# Nanobody variants at a helix and strand of SecB

A methionine on a helix of the preprotein translocase subunit SecB from Companilactobacillus gathers several hydrophobic side chains of the starting nanobody around it. The site extends along this helix and onto a neighbouring strand. All structures and binding effects described here are predicted by computation, and none is measured in a laboratory.

Target sequence: MKLNGYSIKDLEYTKEKNRLEKYDSGFQYSPSVGVDFKENKSIVTLKISLKDGSSRFGVKLVIQGQFDISESLSKSGEDAIAEAMFVNGTAILFPYARSVISMITGLDSSSTVLLPTINTTELWENYSDKSKNNGK

Starting nanobody: ELQLVESGGGLVQAGGSLTVSCAASGRTSGVFLSGWSRQAPGKERELVAGIFDDGVTVYADTVKGRFTISRDNAKNTLYLQMNSLKPEDTAMYYCAAVKLTPDGSFTTYWGQGTQVTVSG

Numbering is sequential along each chain, with no antibody scheme applied. Every change is made in the nanobody and compared with the reference, the best design so far.

## Trial 1: F32W

F32W in CDR1 ranks about the same as the starting design, which remains the reference. Phe32 rests against target Met103, whereas the bulkier tryptophan finds no lasting contact. Binder Leu33 also leaves that methionine, but binder Ser34 and Phe52 now reach it, which may compensate.

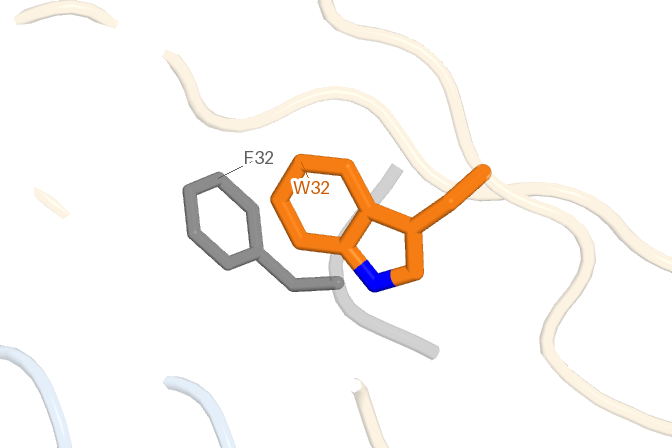
F32W, with the old binder laid onto the new pose, the old side chain gray and the new one orange; target residues, blue in close-ups, are too distant to appear here. Throughout, dashed lines are the polar contacts of just the one model drawn; some don't hold up in repeat predictions, and the text doesn't count them.

## Trial 2: F52M

The CDR2 change F52M is predicted to diminish binding and is dropped. Phe52 bridges strand and helix, touching target Ile8, Leu11, Val100 and Ile104. Methionine keeps only Val100, suggesting that this flexible chain substitutes poorly for the broad ring.

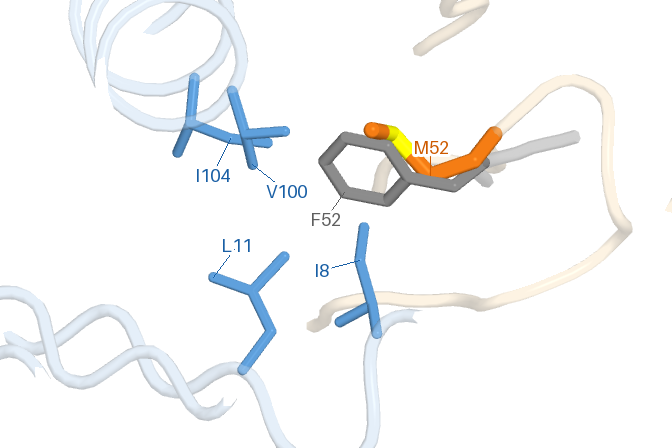
F52M beside target Ile8, Leu11, Val100 and Ile104.

## Trial 3: D54I

D54I, also in CDR2, leaves the ranking essentially unchanged and is not kept. Asp54 only grazes target Ser7 and Ile8, while isoleucine lies against both and against target Tyr6. The added nonpolar contact with the strand brings no evident benefit.

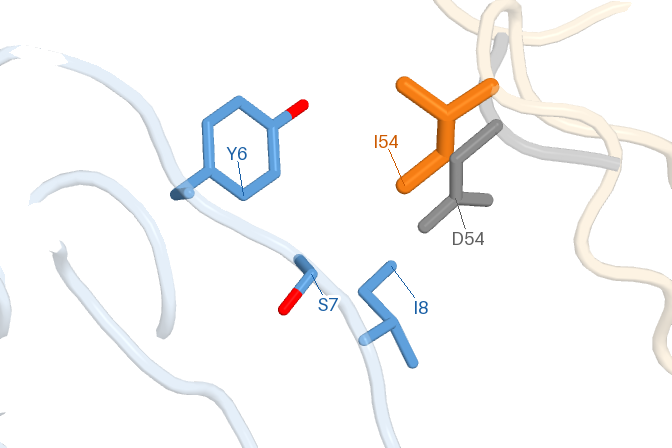
D54I beside target Tyr6, Ser7 and Ile8.

## Trial 4: L33V/F52V/V58W

L33V/F52V/V58W, spanning CDR1 and CDR2, ranks far worse and is discarded. In the reference, Leu33 covers target Met103, Ile104 and Leu107, Phe52 joins strand to helix, and Val58 meets target Leu11. The variant cannot be placed reliably on the target. Shrinking two side chains while enlarging a third may spoil the fit, but their effects cannot be separated.

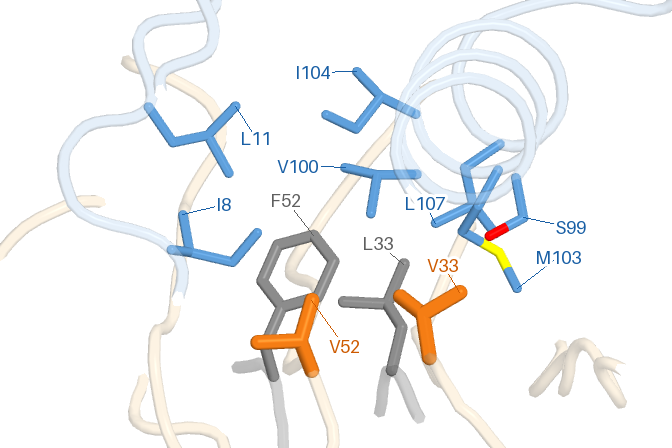
F52V and L33V with target Ile8, Leu11, Val100, Met103, Ile104 and Leu107.

## Trial 5: L33R

L33R in CDR1 is predicted to diminish binding greatly, so Leu33 stays. The leucine sits on target Met103, Ile104 and Leu107, and with arginine no dependable binding arrangement emerges. Burying a charge against these nonpolar side chains is probably too costly.

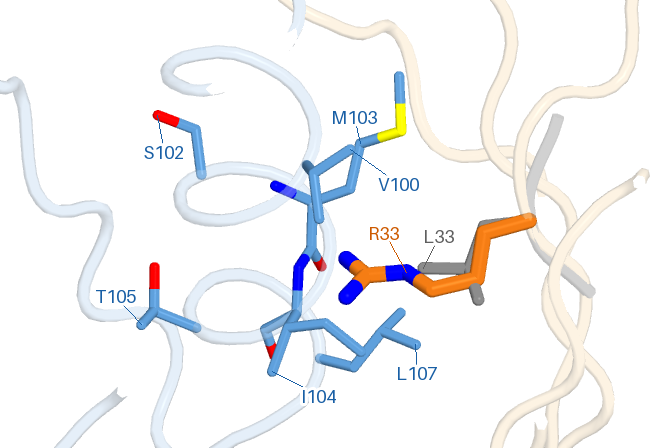
L33R laid onto the earlier design's pose, near target residues including Met103, Ile104 and Leu107.

## Trial 6: T108S

With T108S in CDR3, the design ranks level with the reference, which is retained. Thr108 only brushes target Leu107, and serine, one methyl group smaller, makes no stable contact. The position appears peripheral.

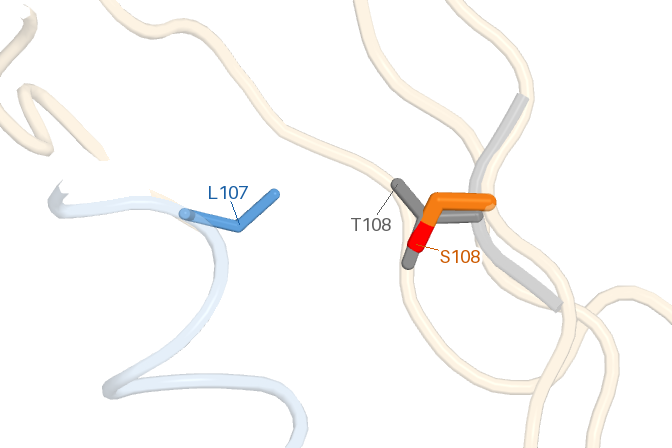
T108S near target Leu107.

## Trial 7: V56A

V56A in CDR2 ranks better and becomes the reference. Both valine and alanine touch target Ile8, so their own contacts do not explain the gain. In the new reference, nearby binder Asp54 hydrogen-bonds to the Ile8 backbone, an approach that a smaller neighbour may ease.

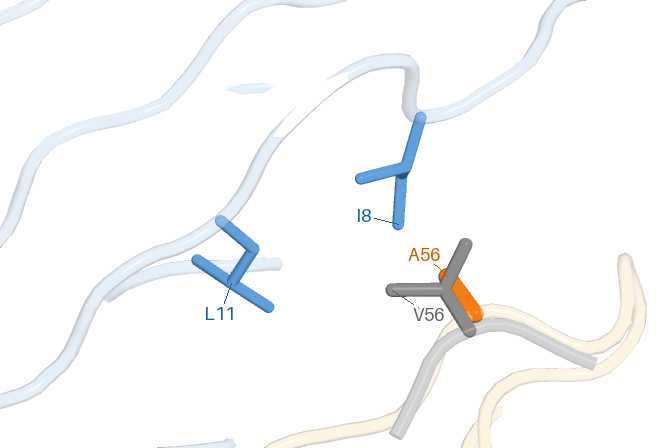
V56A beside target Ile8 and Leu11.

## Trial 8: D54N

D54N in CDR2 ranks worse and is set aside. The hydrogen bond from Asp54 to the backbone of target Ile8 disappears, and asparagine merely skims target Tyr6, Ser7 and Ile8. That loss may outweigh new contacts from binder Arg45 to target Ser109 and from binder Val58 to target Ile104.

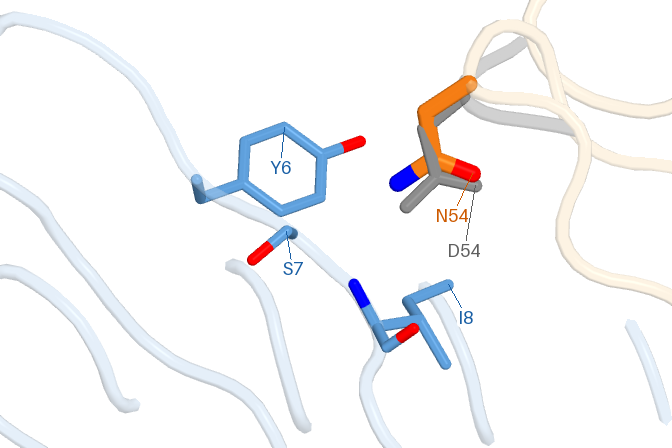
D54N beside target Tyr6, Ser7 and Ile8.

## Trial 9: G104A

G104A in CDR3 is predicted to boost binding and joins V56A in the reference. Gly104 has no persistent contact, whereas alanine nestles against target Pro95 and Tyr96 and hydrogen-bonds through its backbone to target Ser99. Binder Leu100 and Pro102 also engage Tyr96, although binder Leu33 loses target Leu107. The methyl group plausibly adds packing while restricting the loop's flexibility.

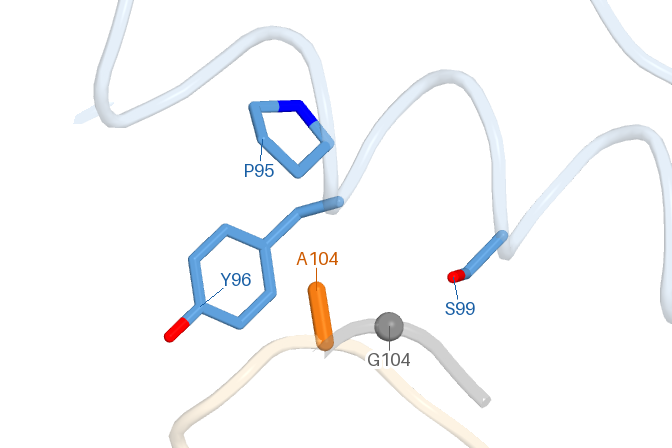
G104A with target Pro95, Tyr96 and Ser99.

## Trial 10: D54N/A56V/T101Y

D54N/A56V/T101Y ranks better, and all three changes are carried forward, undoing V56A. In CDR2, Asn54 preserves the hydrogen bond to the backbone of target Ile8, and Val56 touches Ile8 as alanine does. In CDR3, Tyr101 is as marginal to target Tyr96 as threonine is.

The new contacts arise elsewhere, between binder Phe32 and target Ile8 and between binder Leu33 and target Ile104. No single change can take the credit. The contrast with trial 8 suggests that asparagine's hydrogen bond depends on its surroundings.

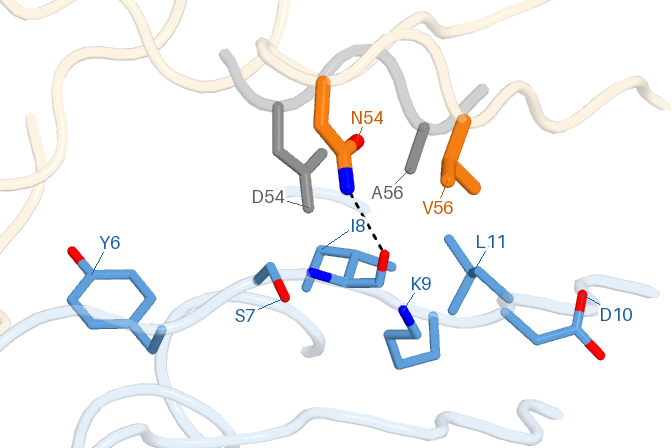
A56V and D54N along the target strand from Tyr6 to Leu11.

## Trial 11: Y59S

Y59S in CDR2 makes no appreciable difference to the ranking and is not adopted. Tyrosine and serine both lie at the fringe of target Tyr13, so the binder's ring seems to contribute little.

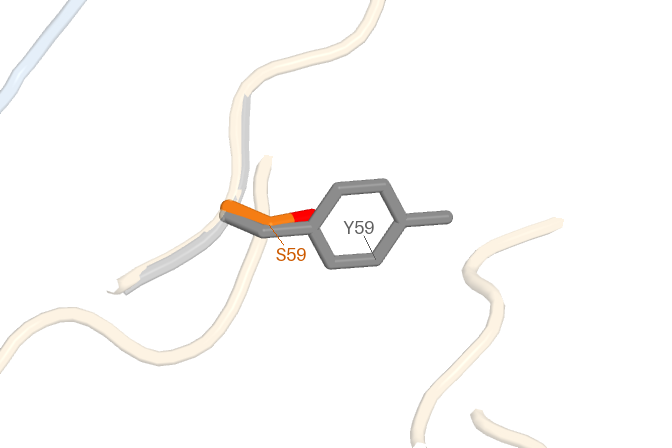
Y59S, with no target residue near enough to be drawn.

## Trial 12: V58L/L100K/F106V

The combination V58L/L100K/F106V ranks far worse and is rejected. In CDR2, Leu58 keeps target Leu11 and adds target Ile104, which binder Leu33 loses. In CDR3, Lys100 retains target Tyr6 but gives up Met103, while Val106 retains target Met103 but gives up Ser99 and Ser102.

Thinner coverage of the helix is a likely cause, despite a new salt bridge between binder Glu44 and target Arg56. None of the three changes is tested alone.

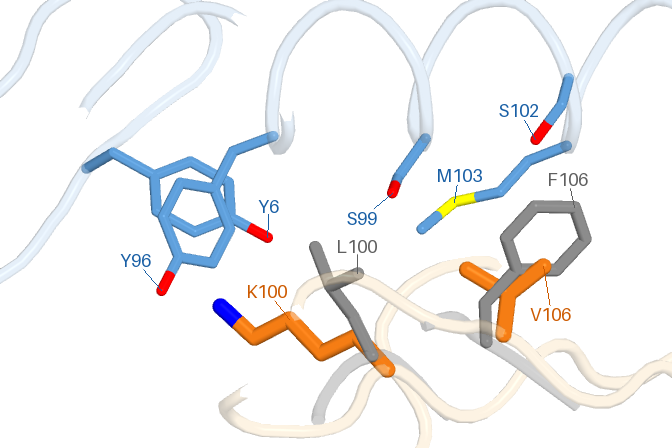
F106V and L100K with target Tyr6, Tyr96, Ser99, Ser102 and Met103.

## Trial 13: F52V

F52V alone ranks on a par with the reference, and Phe52 stays in CDR2. Valine holds target Ile8 but loses Leu11, Val100 and Ile104. Binder Leu47 picks up Ile104, and binder Val58 reaches target Glu12 and Tyr13. This redistribution may explain why valine is tolerated here while methionine, in an earlier background, is not.

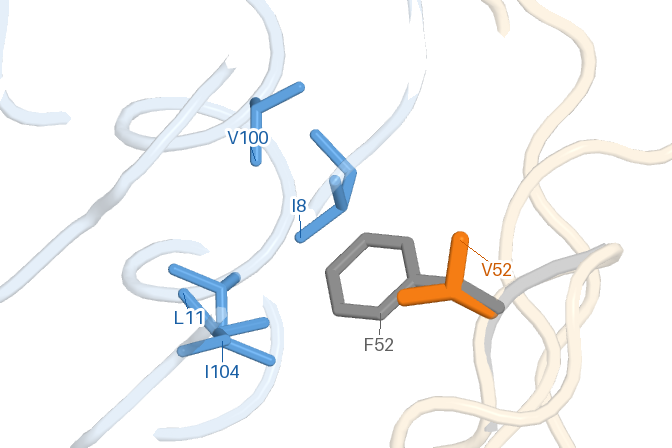
F52V beside target Ile8, Leu11, Val100 and Ile104.

## Trial 14: L33Q/N54G/D103R

L33Q/N54G/D103R, with one change in each CDR, is predicted to diminish binding sharply and is dropped. Polar Gln33 keeps target Met103 but loses Ile104, and Gly54 forfeits the hydrogen bond to target Ile8. Binder Arg103, replacing an aspartate with no stable contact, gains a backbone hydrogen bond to target Tyr96 as binder Pro102 loses its own. The losses at 33 and 54 could both contribute.

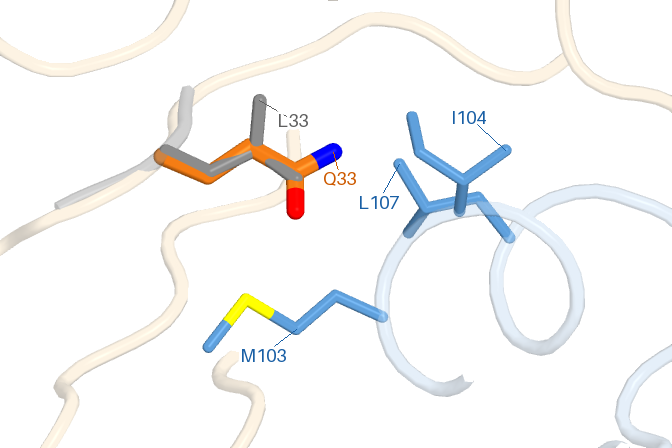
L33Q with target Met103, Ile104 and Leu107.

## Trial 15: V98I

The ranking holds steady with V98I in CDR3, so the reference stands. Val98 contacts target Met103, and the larger isoleucine also reaches target Leu107. Either branched hydrophobic residue appears adequate.

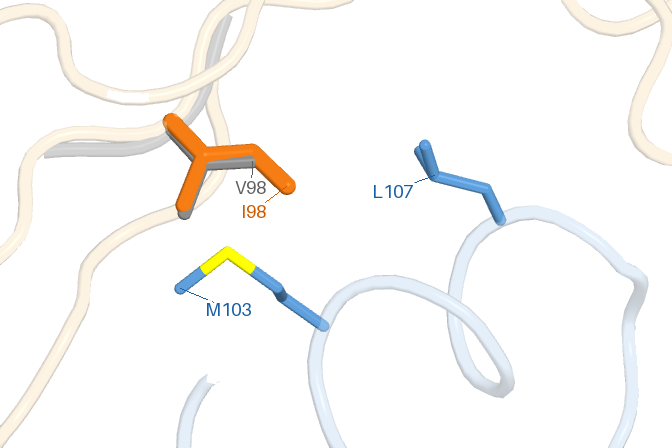
V98I with target Met103 and Leu107.

## Trial 16: N54M

N54M in CDR2 ranks far worse and is not kept. Methionine cannot reproduce the amide's hydrogen bond to the backbone of target Ile8 and has only glancing contact with target Ser7. Binder Leu47 also loses its contacts with target Asp108. A nonpolar residue may cost more here than in trial 3 because this reference has a hydrogen bond to lose.

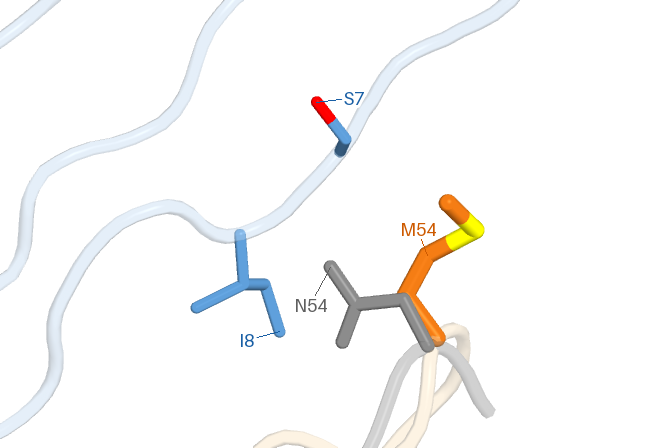
N54M near target Ser7 and Ile8.

## Trial 17: L33F

L33F in CDR1 ranks about the same, and leucine is retained. Phenylalanine preserves the contacts with target Met103 and Ile104 and adds Leu107, while binder Leu47 loses its packing against target Asp108. This patch seems to accept a larger nonpolar residue without rewarding it.

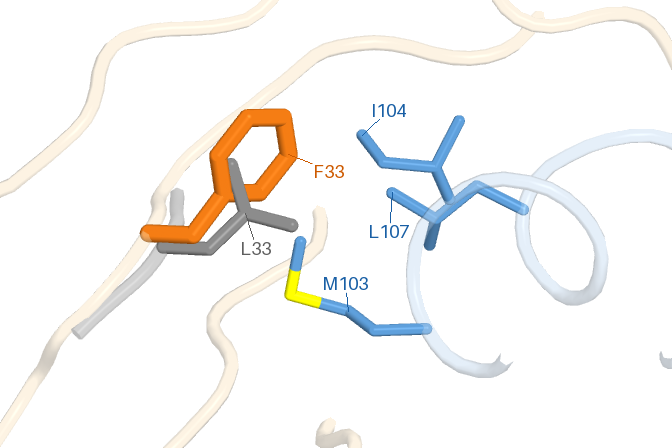
L33F with target Met103, Ile104 and Leu107.

## The final design

The best design overall is the reference from trial 10, which differs from the start by D54N/T101Y/G104A. It ranks far better than the start, and its interface is predicted with confidence.

Final nanobody: ELQLVESGGGLVQAGGSLTVSCAASGRTSGVFLSGWSRQAPGKERELVAGIFDNGVTVYADTVKGRFTISRDNAKNTLYLQMNSLKPEDTAMYYCAAVKLYPDASFTTYWGQGTQVTVSG

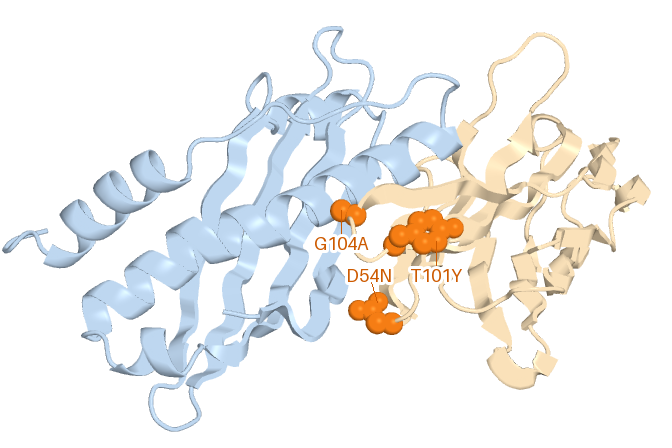
The whole final complex, with the target pale blue, the binder pale orange and the side chains that differ from the start as orange spheres.

## What this target wants from a binder

The predictions favor hydrophobic cover around target Met103, supplied by binder Phe32, Leu33, Val98, Leu100 and Phe106. Position 33 accepts leucine or phenylalanine, and position 98 valine or isoleucine. Alanine is preferred to glycine at binder position 104, where it extends the interface to target Pro95 and Tyr96.

Along the strand, they favor a short polar side chain at binder position 54 that can hydrogen-bond to the backbone of target Ile8, with aspartate or asparagine serving according to context. Nonpolar binder Phe52, Val56 and Val58 cover target Ile8 and Leu11. The binder's framework residues Ser37, Arg45, Leu47, Asp61 and Trp110 add contacts, but no trial varies them.

The predictions argue against arginine at binder position 33, methionine at 52, losing an established hydrogen bond at 54, and combined changes that strip packing from the helix. Extra contacts alone do not reliably boost predicted binding.